Mutations in a nanobody against a putative transcriptional regulator

The target is a putative transcriptional regulator from Sphingomonas.

Target sequence: MHQTEALTTLSALAQATRLKVLVILTGLADPGMASSDIADAVGVPRHLMSAHLAVLSKAGLVDTLKTGRTVTYTVRRNVLRELADYLAGMADSPGTSS

Starting nanobody, numbered sequentially along the chain: QVQLVESGGGMVQPGGSLRLSCAASGFIFKVFAMSWVRRAPGKGPEWVSYINFLGNEIDYADSVKGRFTISRDNAKNTLYLQMNSLKPEDTALYYCARASMERPFSENSIWGQGTQVTVSS

The predicted pose of the binder on its target:
């Protein structure tokens, strides 16, 4: 993961509602949850949830799955793993002694 | 069809204990926060306790802190309330309510029919 991708991913996660969405979705297997059910579980209006899901999707953190007329959201776990590795690399860097 | 069914109420003397259960069905229980709410005679609803869907964020009304313990079993789709050191003031109809991460209680929440708890000598 490059610095630009890490920044985009971190920016998408730096909001309370979007972080709660990720917490919910990481607890689920396929096929995930519909946006209306996510809105109900988090407790925000559906139109605001749709906007948050669009931000997460643009950042590559969630995918959609269509089953007939139903659209559900799933988390892209590999992106979370890549961000975790990026941050761990920073934490494991030797500090400069003076 | 979303359903919440409370049980475990009854009559008990002051200082006694009761354990309430709430069986949930018709929704994905494990991703919803849950609350207990009570309605004393002639009073409006009073929020009692909250538990998030992971079970790692728990809160209580000041009037029950240290005496009541909320818990959940996501494998059994069941919410619990352990009530110890019961007082006459705890006499109420107790409801299980589906909550959200943003709102631990709302008049528009889905809730059951309630189970009666009566604390009297």
């Amino acid at each position: 993961m490059h610095q630009t991708e890490a920044l985009t991913t971190l920016s998408a996660l730096a909001q309370a509602t979007r972080l709660k969405v990720l917490v919910i979705l990481t607890g689920l297997a396929d096929p995930g949850m519909a946006s209306s059910d996510i809105a109900d579980a988090v407790g925000v209006p559906r139109h605001l949830m749709s906007a948050h899901l669009a931000v997460l999707s643009k950042a590559g953190l969630v995918d959609t799955l269509k089953t007939g007329r139903t659209v559900t959201y799933t988390v892209r776990r590999n992106v979370l793993r890549e961000l975790a590795d990026y941050l761990a690399g920073m934490a494991d860097s030797p500090g400069t002694s003076s | 069809q979303v359903q919440l069914v409370e049980s475990g109420g009854g009559m008990v003397q002051p200082g006694g204990s009761l354990r309430l259960s709430c069986a949930a069905s018709g929704f994905i229980f494990k991703v919803f926060a849950m609350s207990w709410v009570r309605r004393a005679p002639g009073k409006g609803p009073e929020w009692v306790s909250y538990i998030n869907f992971l079970g790692n964020e728990i809160d209580y009304a000041d009037s029950v802190k240290g005496r009541f313990t909320i818990s959940r079993d996501n494998a059994k789709n069941t919410l619990y309330l352990q009530m110890n050191s019961l007082k006459p003031e705890d006499t109420a109809l107790y409801y299980c309510a589906r909550a959200s991460m943003e709102r631990p209680f709302s008049e528009n929440s889905i809730w059951g029919q309630g189970t009666q708890v009566t604390v009297s000598s």

All structures and outcomes here are computed predictions, untested by experiment.

The first variant changes the binder's phenylalanine 53 to tyrosine and serine 100 to arginine, and is notable for greatly impairing predicted binding. In the starting design, Phe53 in CDR2 rests on target Val23 and Ile24, while Ser100 in CDR3 grazes target Asp40 to Gly43. The variant has no reliable pose, but a hydroxyl may suit the nonpolar patch poorly, or arginine may lack room.

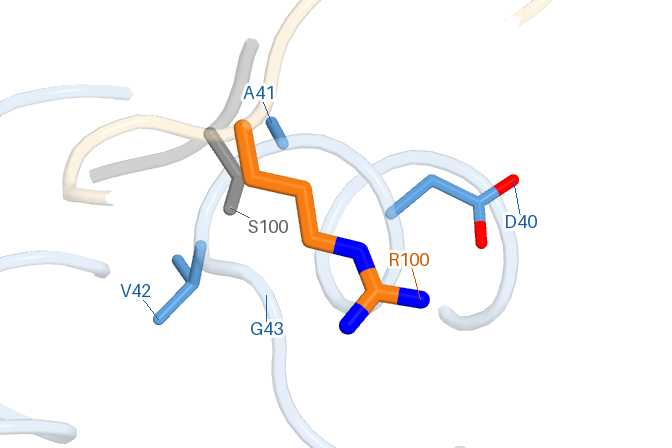
Serine 100 to arginine beside target Asp40 to Gly43, with the old side chain gray, the new one orange and target residues blue. Dashes in these pictures mark polar contacts in a single prediction; the description keeps to bonds found in a majority of the models.

Mutating lysine 30 to tyrosine and methionine 101 to tryptophan moves predicted binding downward from the start. Lys30 in CDR1 only brushes target Gly27 and Leu28, whereas Met101 in CDR3 lies against target Lys20, Ile24 and Val42 and forms backbone hydrogen bonds with Ala41 and Val42. Neither new ring can be placed with confidence, so the cause is unclear.

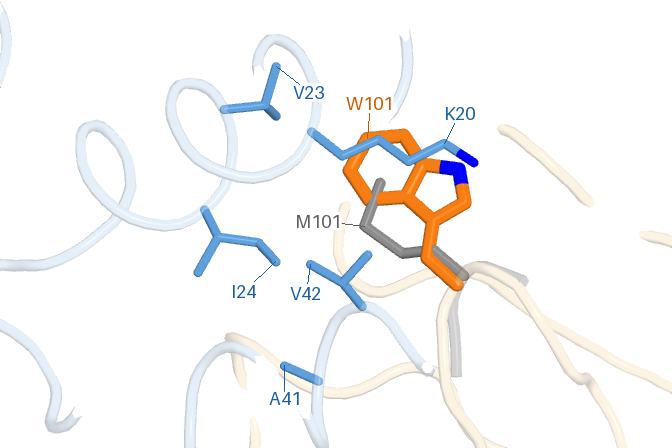
Methionine 101 to tryptophan near target Lys20, Val23, Ile24, Ala41 and Val42.

The mutations serine 100 to phenylalanine and glutamate 102 to histidine severely compromise predicted affinity. Glu102 in CDR3 forms a salt bridge with target Lys20, shares a backbone hydrogen bond with Val42 and contacts Val42 and Gly43. Histidine lacks the negative charge for that bridge, and phenylalanine may crowd the adjacent target backbone.

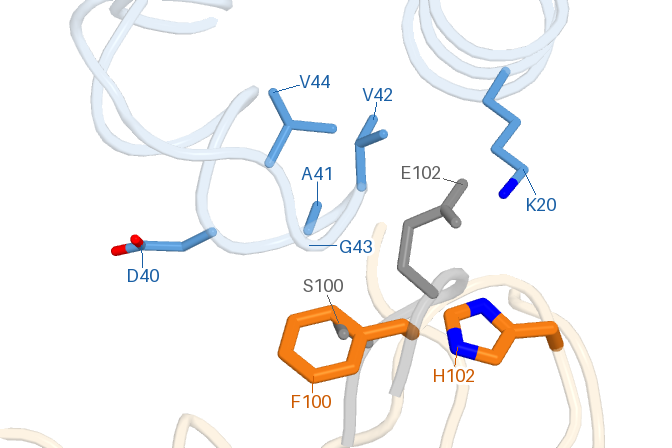
Serine 100 to phenylalanine and glutamate 102 to histidine near target Lys20 and Asp40 to Val44.

Changing lysine 30 to histidine and phenylalanine 32 to leucine merits attention because it sharply weakens modelled binding. Phe32 in CDR1 covers Asp40 and Ala41 on a target helix. Leucine is also hydrophobic but may not replace the broad aromatic face, although the histidine could contribute too.

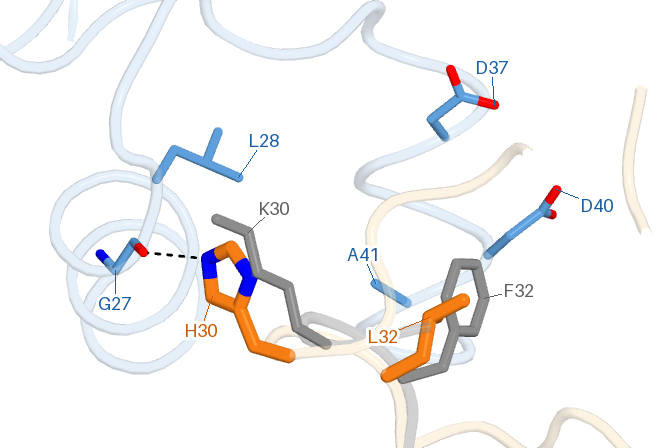
Lysine 30 to histidine and phenylalanine 32 to leucine near target Gly27, Leu28, Asp40 and Ala41.

With methionine 101 to glutamate and arginine 103 to glycine, the direction of predicted binding is steeply downward. Glutamate would bring a charge to the spot where methionine meets the target's nonpolar Ile24 and Val42. Glycine removes the side chain of Arg103, a residue that hydrogen bonds to the backbone of target Gly43, and may also loosen CDR3.

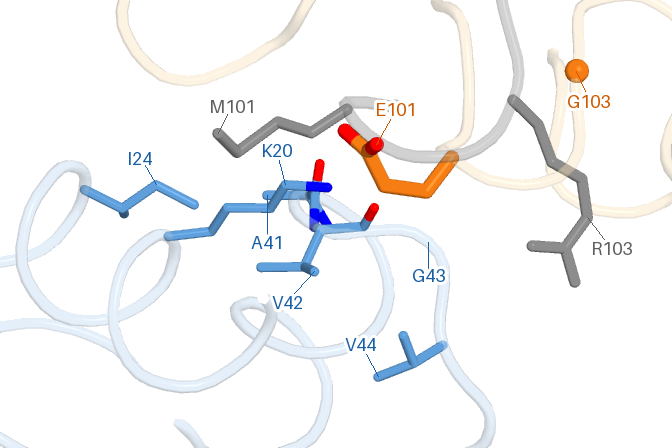
Methionine 101 to glutamate and arginine 103 to glycine, overlaid on the earlier pose, near target Ile24, Val42 and Gly43.

The mutations methionine 101 to tyrosine and arginine 103 to threonine greatly reduce expected affinity. The same contacts with target Ile24, Val42 and Gly43 are at stake, and no dependable pose emerges. Tyrosine's hydroxyl may be costly to bury, and threonine may be too short to reach the target backbone.

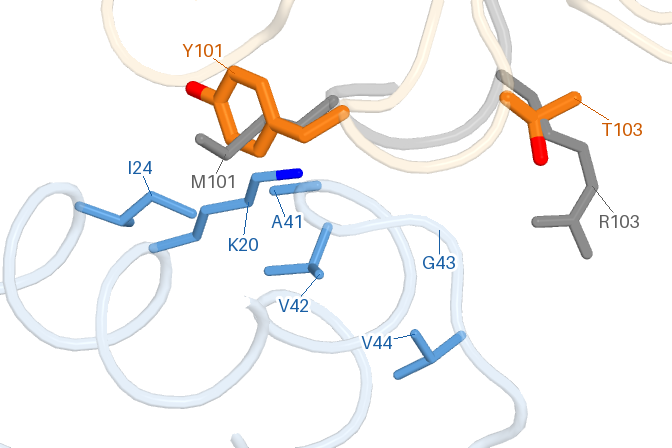
Methionine 101 to tyrosine and arginine 103 to threonine near target Lys20, Ile24, Val42 and Gly43.

Serine 100 to tryptophan with glutamate 102 to serine is of interest because it strongly impairs predicted binding. Serine at 102 cannot keep the salt bridge to target Lys20, and tryptophan probably overfills the space beside target Asp40 to Gly43. The starting design remains the running best.

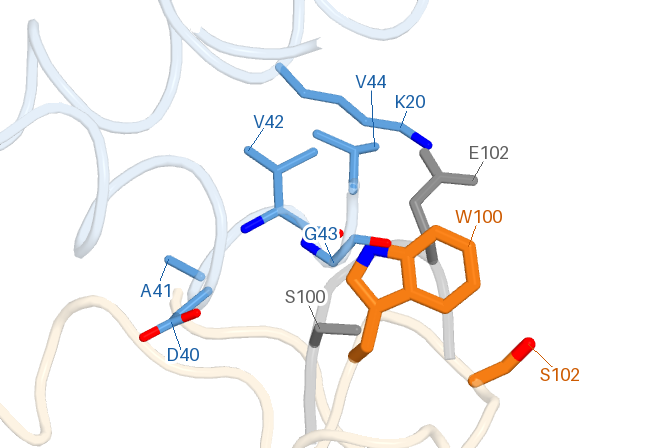
Serine 100 to tryptophan and glutamate 102 to serine, overlaid on the earlier pose, near target Lys20 and Asp40 to Val44.

For isoleucine 58 to threonine with methionine 101 to tryptophan, predicted binding moves upward, and both mutations enter the running best. Position 58 in CDR2 has no stable target contact before or after. Trp101 keeps methionine's packing and backbone hydrogen bonds and also reaches target Val23, suggesting that its larger ring covers the hydrophobic patch more fully. Neither mutation is tested alone, however, and the earlier loss alongside Tyr30 shows that the accompanying change matters.

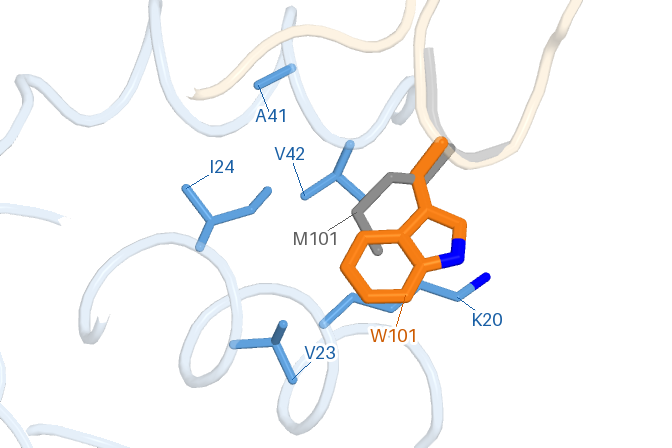
Methionine 101 to tryptophan near target Lys20, Val23, Ile24, Ala41 and Val42.

The mutations phenylalanine 32 to valine and tryptophan 101 to tyrosine severely compromise predicted affinity relative to this new running best. Both shrink a contacting side chain. Valine probably covers less of target Asp40 and Ala41, and tyrosine may fit less well against target Val23, Ile24 and Val42.

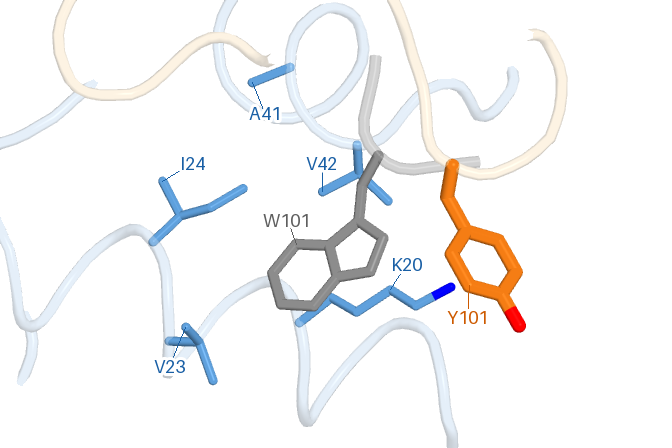
Tryptophan 101 to tyrosine, overlaid on the earlier pose, near target Lys20, Val23, Ile24 and Val42.

Lysine 30 to phenylalanine with phenylalanine 53 to valine is notable for a large loss of modelled binding. The pair puts a rigid ring where lysine skims target Gly27 and Leu28, and removes one from target Val23 and Ile24. With no trustworthy pose, the contacts do not reveal which matters more.

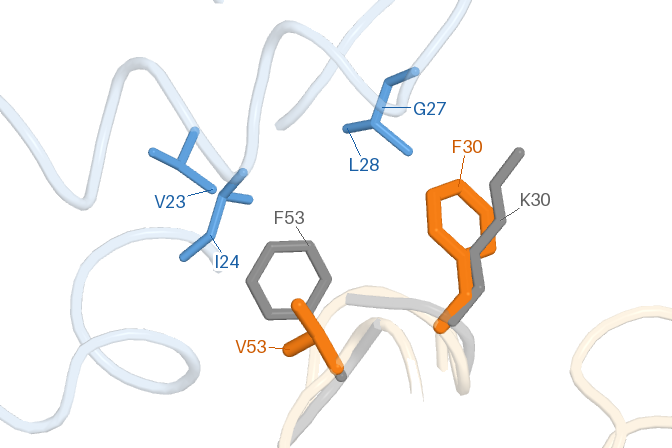
Lysine 30 to phenylalanine and phenylalanine 53 to valine, overlaid on the earlier pose, near target Val23, Ile24, Gly27 and Leu28.

Changing phenylalanine 32 to leucine and arginine 98 to asparagine sends predicted binding sharply downward. Arg98 in CDR3 makes only light contact with target Asp40, but offers it a complementary charge. Losing both that charge and the Phe32 ring may leave this acidic residue poorly matched.

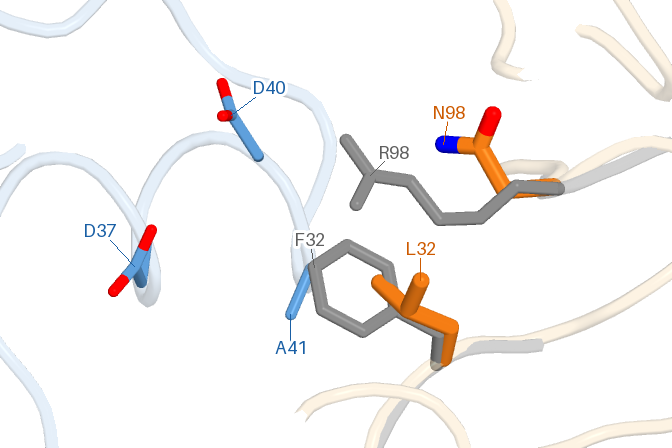
Phenylalanine 32 to leucine and arginine 98 to asparagine, overlaid on the earlier pose, near target Asp37, Asp40 and Ala41.

The mutations valine 31 to isoleucine and phenylalanine 32 to leucine greatly lower expected affinity. Val31 in CDR1 nestles among target Ile24, Leu28 and Met33, where even one more carbon may not fit. Leu32 has accompanied other large losses, though, and could account for this one.

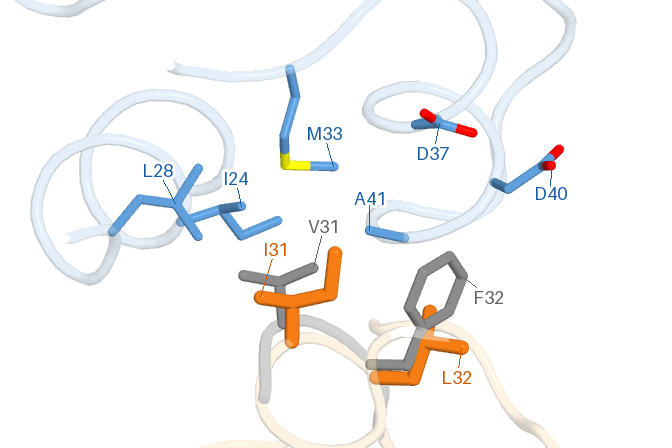
Valine 31 to isoleucine and phenylalanine 32 to leucine near target Ile24, Leu28, Met33, Asp40 and Ala41.

Valine 31 to isoleucine with arginine 98 to phenylalanine merits attention because it severely impairs predicted binding. Here the binder retains Phe32, so the loss may reflect crowding against target Ile24, Leu28 and Met33, removal of the positive charge near target Asp40, or both.

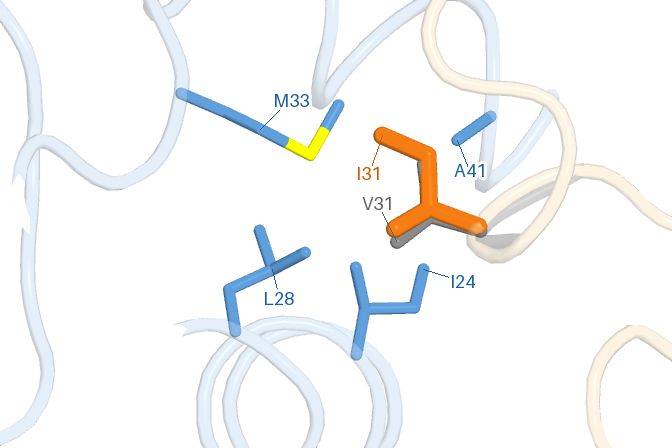
Valine 31 to isoleucine, overlaid on the earlier pose, near target Ile24, Leu28, Met33 and Ala41.

With valine 31 to methionine and serine 100 to tyrosine, the direction of modelled binding is steeply downward. Methionine suits the nonpolar chemistry of target Ile24, Leu28 and Met33 but is longer than valine, and tyrosine adds bulk beside target Asp40 to Gly43. Poor steric fit is plausible at either site.

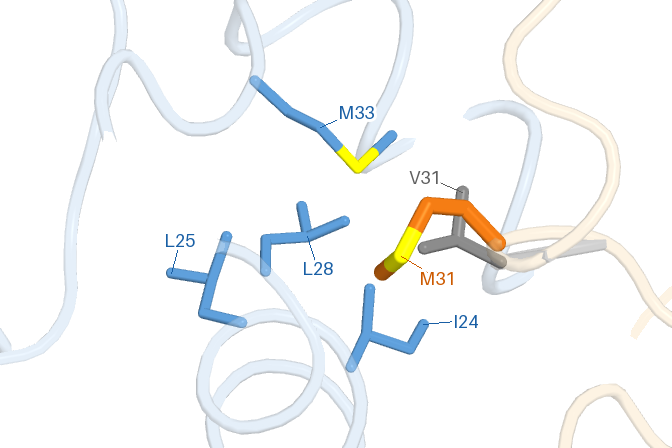
Valine 31 to methionine, overlaid on the earlier pose, near target Ile24, Leu25, Leu28 and Met33.

The mutations phenylalanine 32 to histidine and arginine 103 to isoleucine heavily compromise predicted affinity. Histidine's smaller, more polar ring may sit less well on target Asp40 and Ala41. Arg103 only grazes target Gly43 in the running best, but a branched replacement could still alter the shape of CDR3.

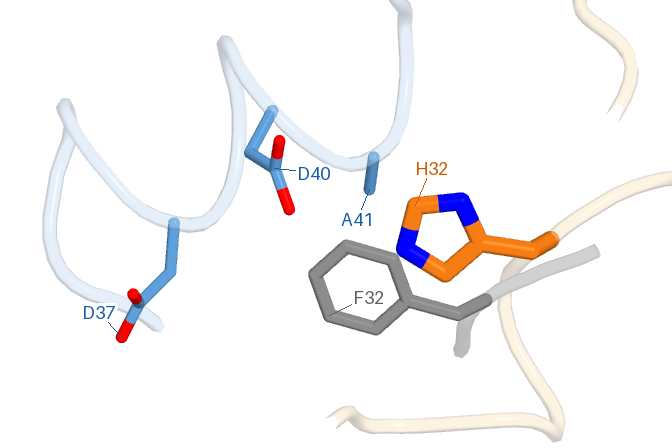
Phenylalanine 32 to histidine near target Asp37, Asp40 and Ala41.

Proline 104 to lysine with serine 106 to aspartate is of interest because it improves predicted binding, and the variant becomes the running best. Neither CDR3 position contacts the target consistently before or after, so direct contacts do not explain the gain. An effect on loop conformation is possible.

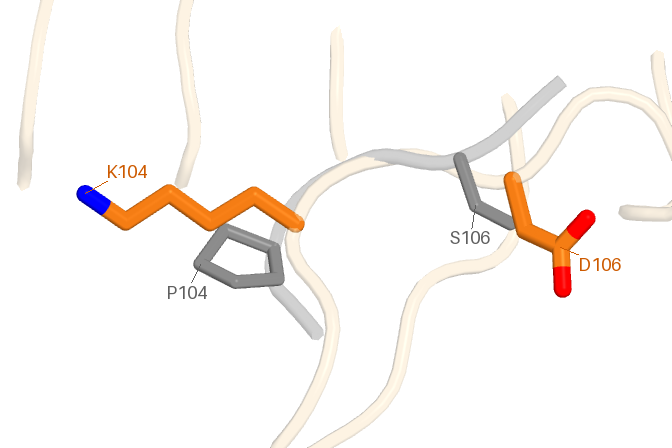
Proline 104 to lysine and serine 106 to aspartate, with no target residue close enough to draw.

Mutating phenylalanine 53 to histidine and arginine 103 to glutamine moves predicted binding upward, and both mutations are carried forward. Beforehand, Phe53 rests on target Val23 and Arg103 hydrogen bonds to the backbone of target Gly43; neither replacement holds a lasting contact. Elsewhere, binder Ile28 gains packing against target Leu28 and Met33, binder Trp101 gains packing against target Ala41, and binder Val31 loses target Leu28. The nanobody may be settling into a slightly different position that repays the lost contacts.

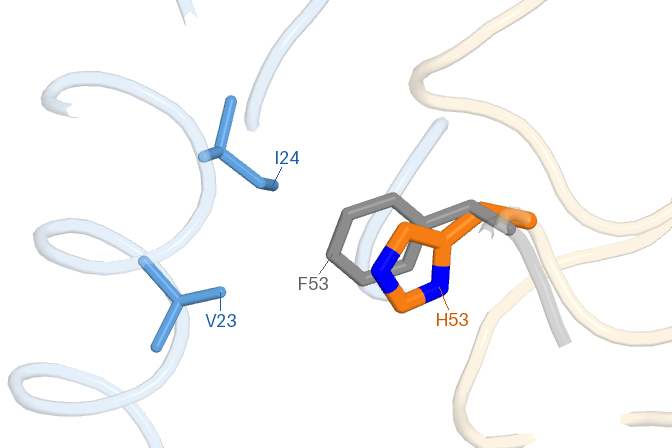
Phenylalanine 53 to histidine near target Val23 and Ile24.

The mutations serine 100 to lysine and glutamate 102 to serine severely compromise predicted affinity, leaving the running best unchanged. Serine at 102 gives up the salt bridge to target Lys20, while lysine may be too long for the space beside target Asp40 to Gly43.

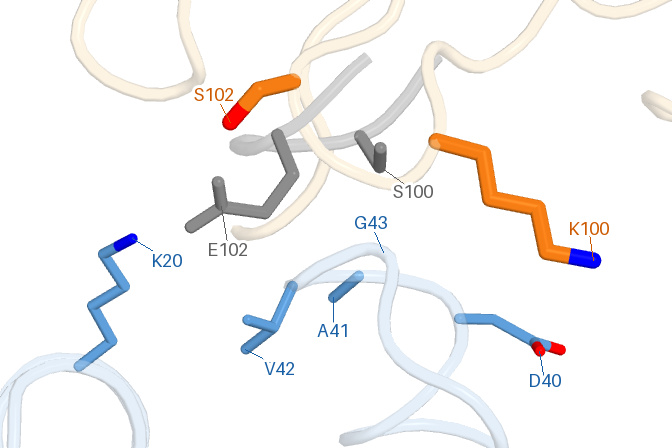
Serine 100 to lysine and glutamate 102 to serine, overlaid on the earlier pose, near target Lys20 and Asp40 to Gly43.

The best design overall carries His53, Thr58, Trp101, Gln103, Lys104 and Asp106. Its interface is modelled with confidence, and its predicted binding is far better than that of the start.

Final sequence: QVQLVESGGGMVQPGGSLRLSCAASGFIFKVFAMSWVRRAPGKGPEWVSYINHLGNETDYADSVKGRFTISRDNAKNTLYLQMNSLKPEDTALYYCARASWEQKFDENSIWGQGTQVTVSS

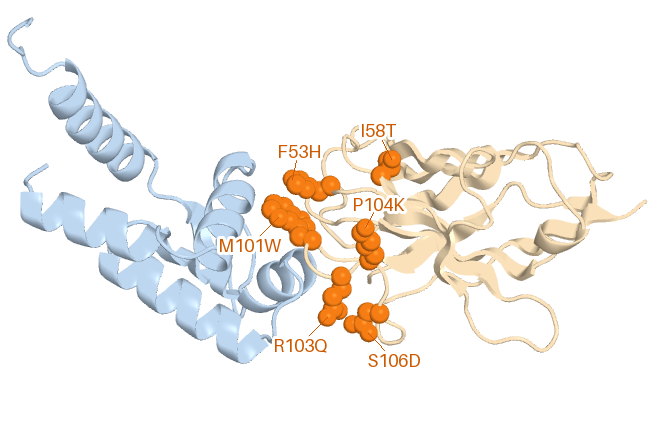
The whole final complex, with the target pale blue, the binder pale orange and side chains that differ from the start as orange spheres.

The predictions favor a binder that engages this target through CDR3 and CDR1. In CDR3, they favor tryptophan at 101, spread over target Lys20, Val23, Ile24, Ala41 and Val42, and glutamate at 102, paired with target Lys20. Both residues also hydrogen bond to the target backbone through their own, and Arg98 supplies a positive charge for a salt bridge with target Asp40. In CDR1, the preferred set is hydrophobic Ile28 against target Leu28 and Met33, Lys30 hydrogen bonded to the backbone of target Gly27, compact Val31 against target Ile24 and Met33, and aromatic Phe32 over target Asp40 and Ala41. Binder positions 53 and 103 can be polar and need not hold the target directly.

The predictions disfavor variants that enlarge Val31 or Ser100, replace Lys30 or Phe32, remove the charge of Arg98 or Glu102, or put glutamate or tyrosine at 101. Because every mutation comes in a pair, these preferences are inferences. Together they point to closely fitted nonpolar side chains, flanked by charges that complement target Lys20 and Asp40, with a small residue kept at binder position 100.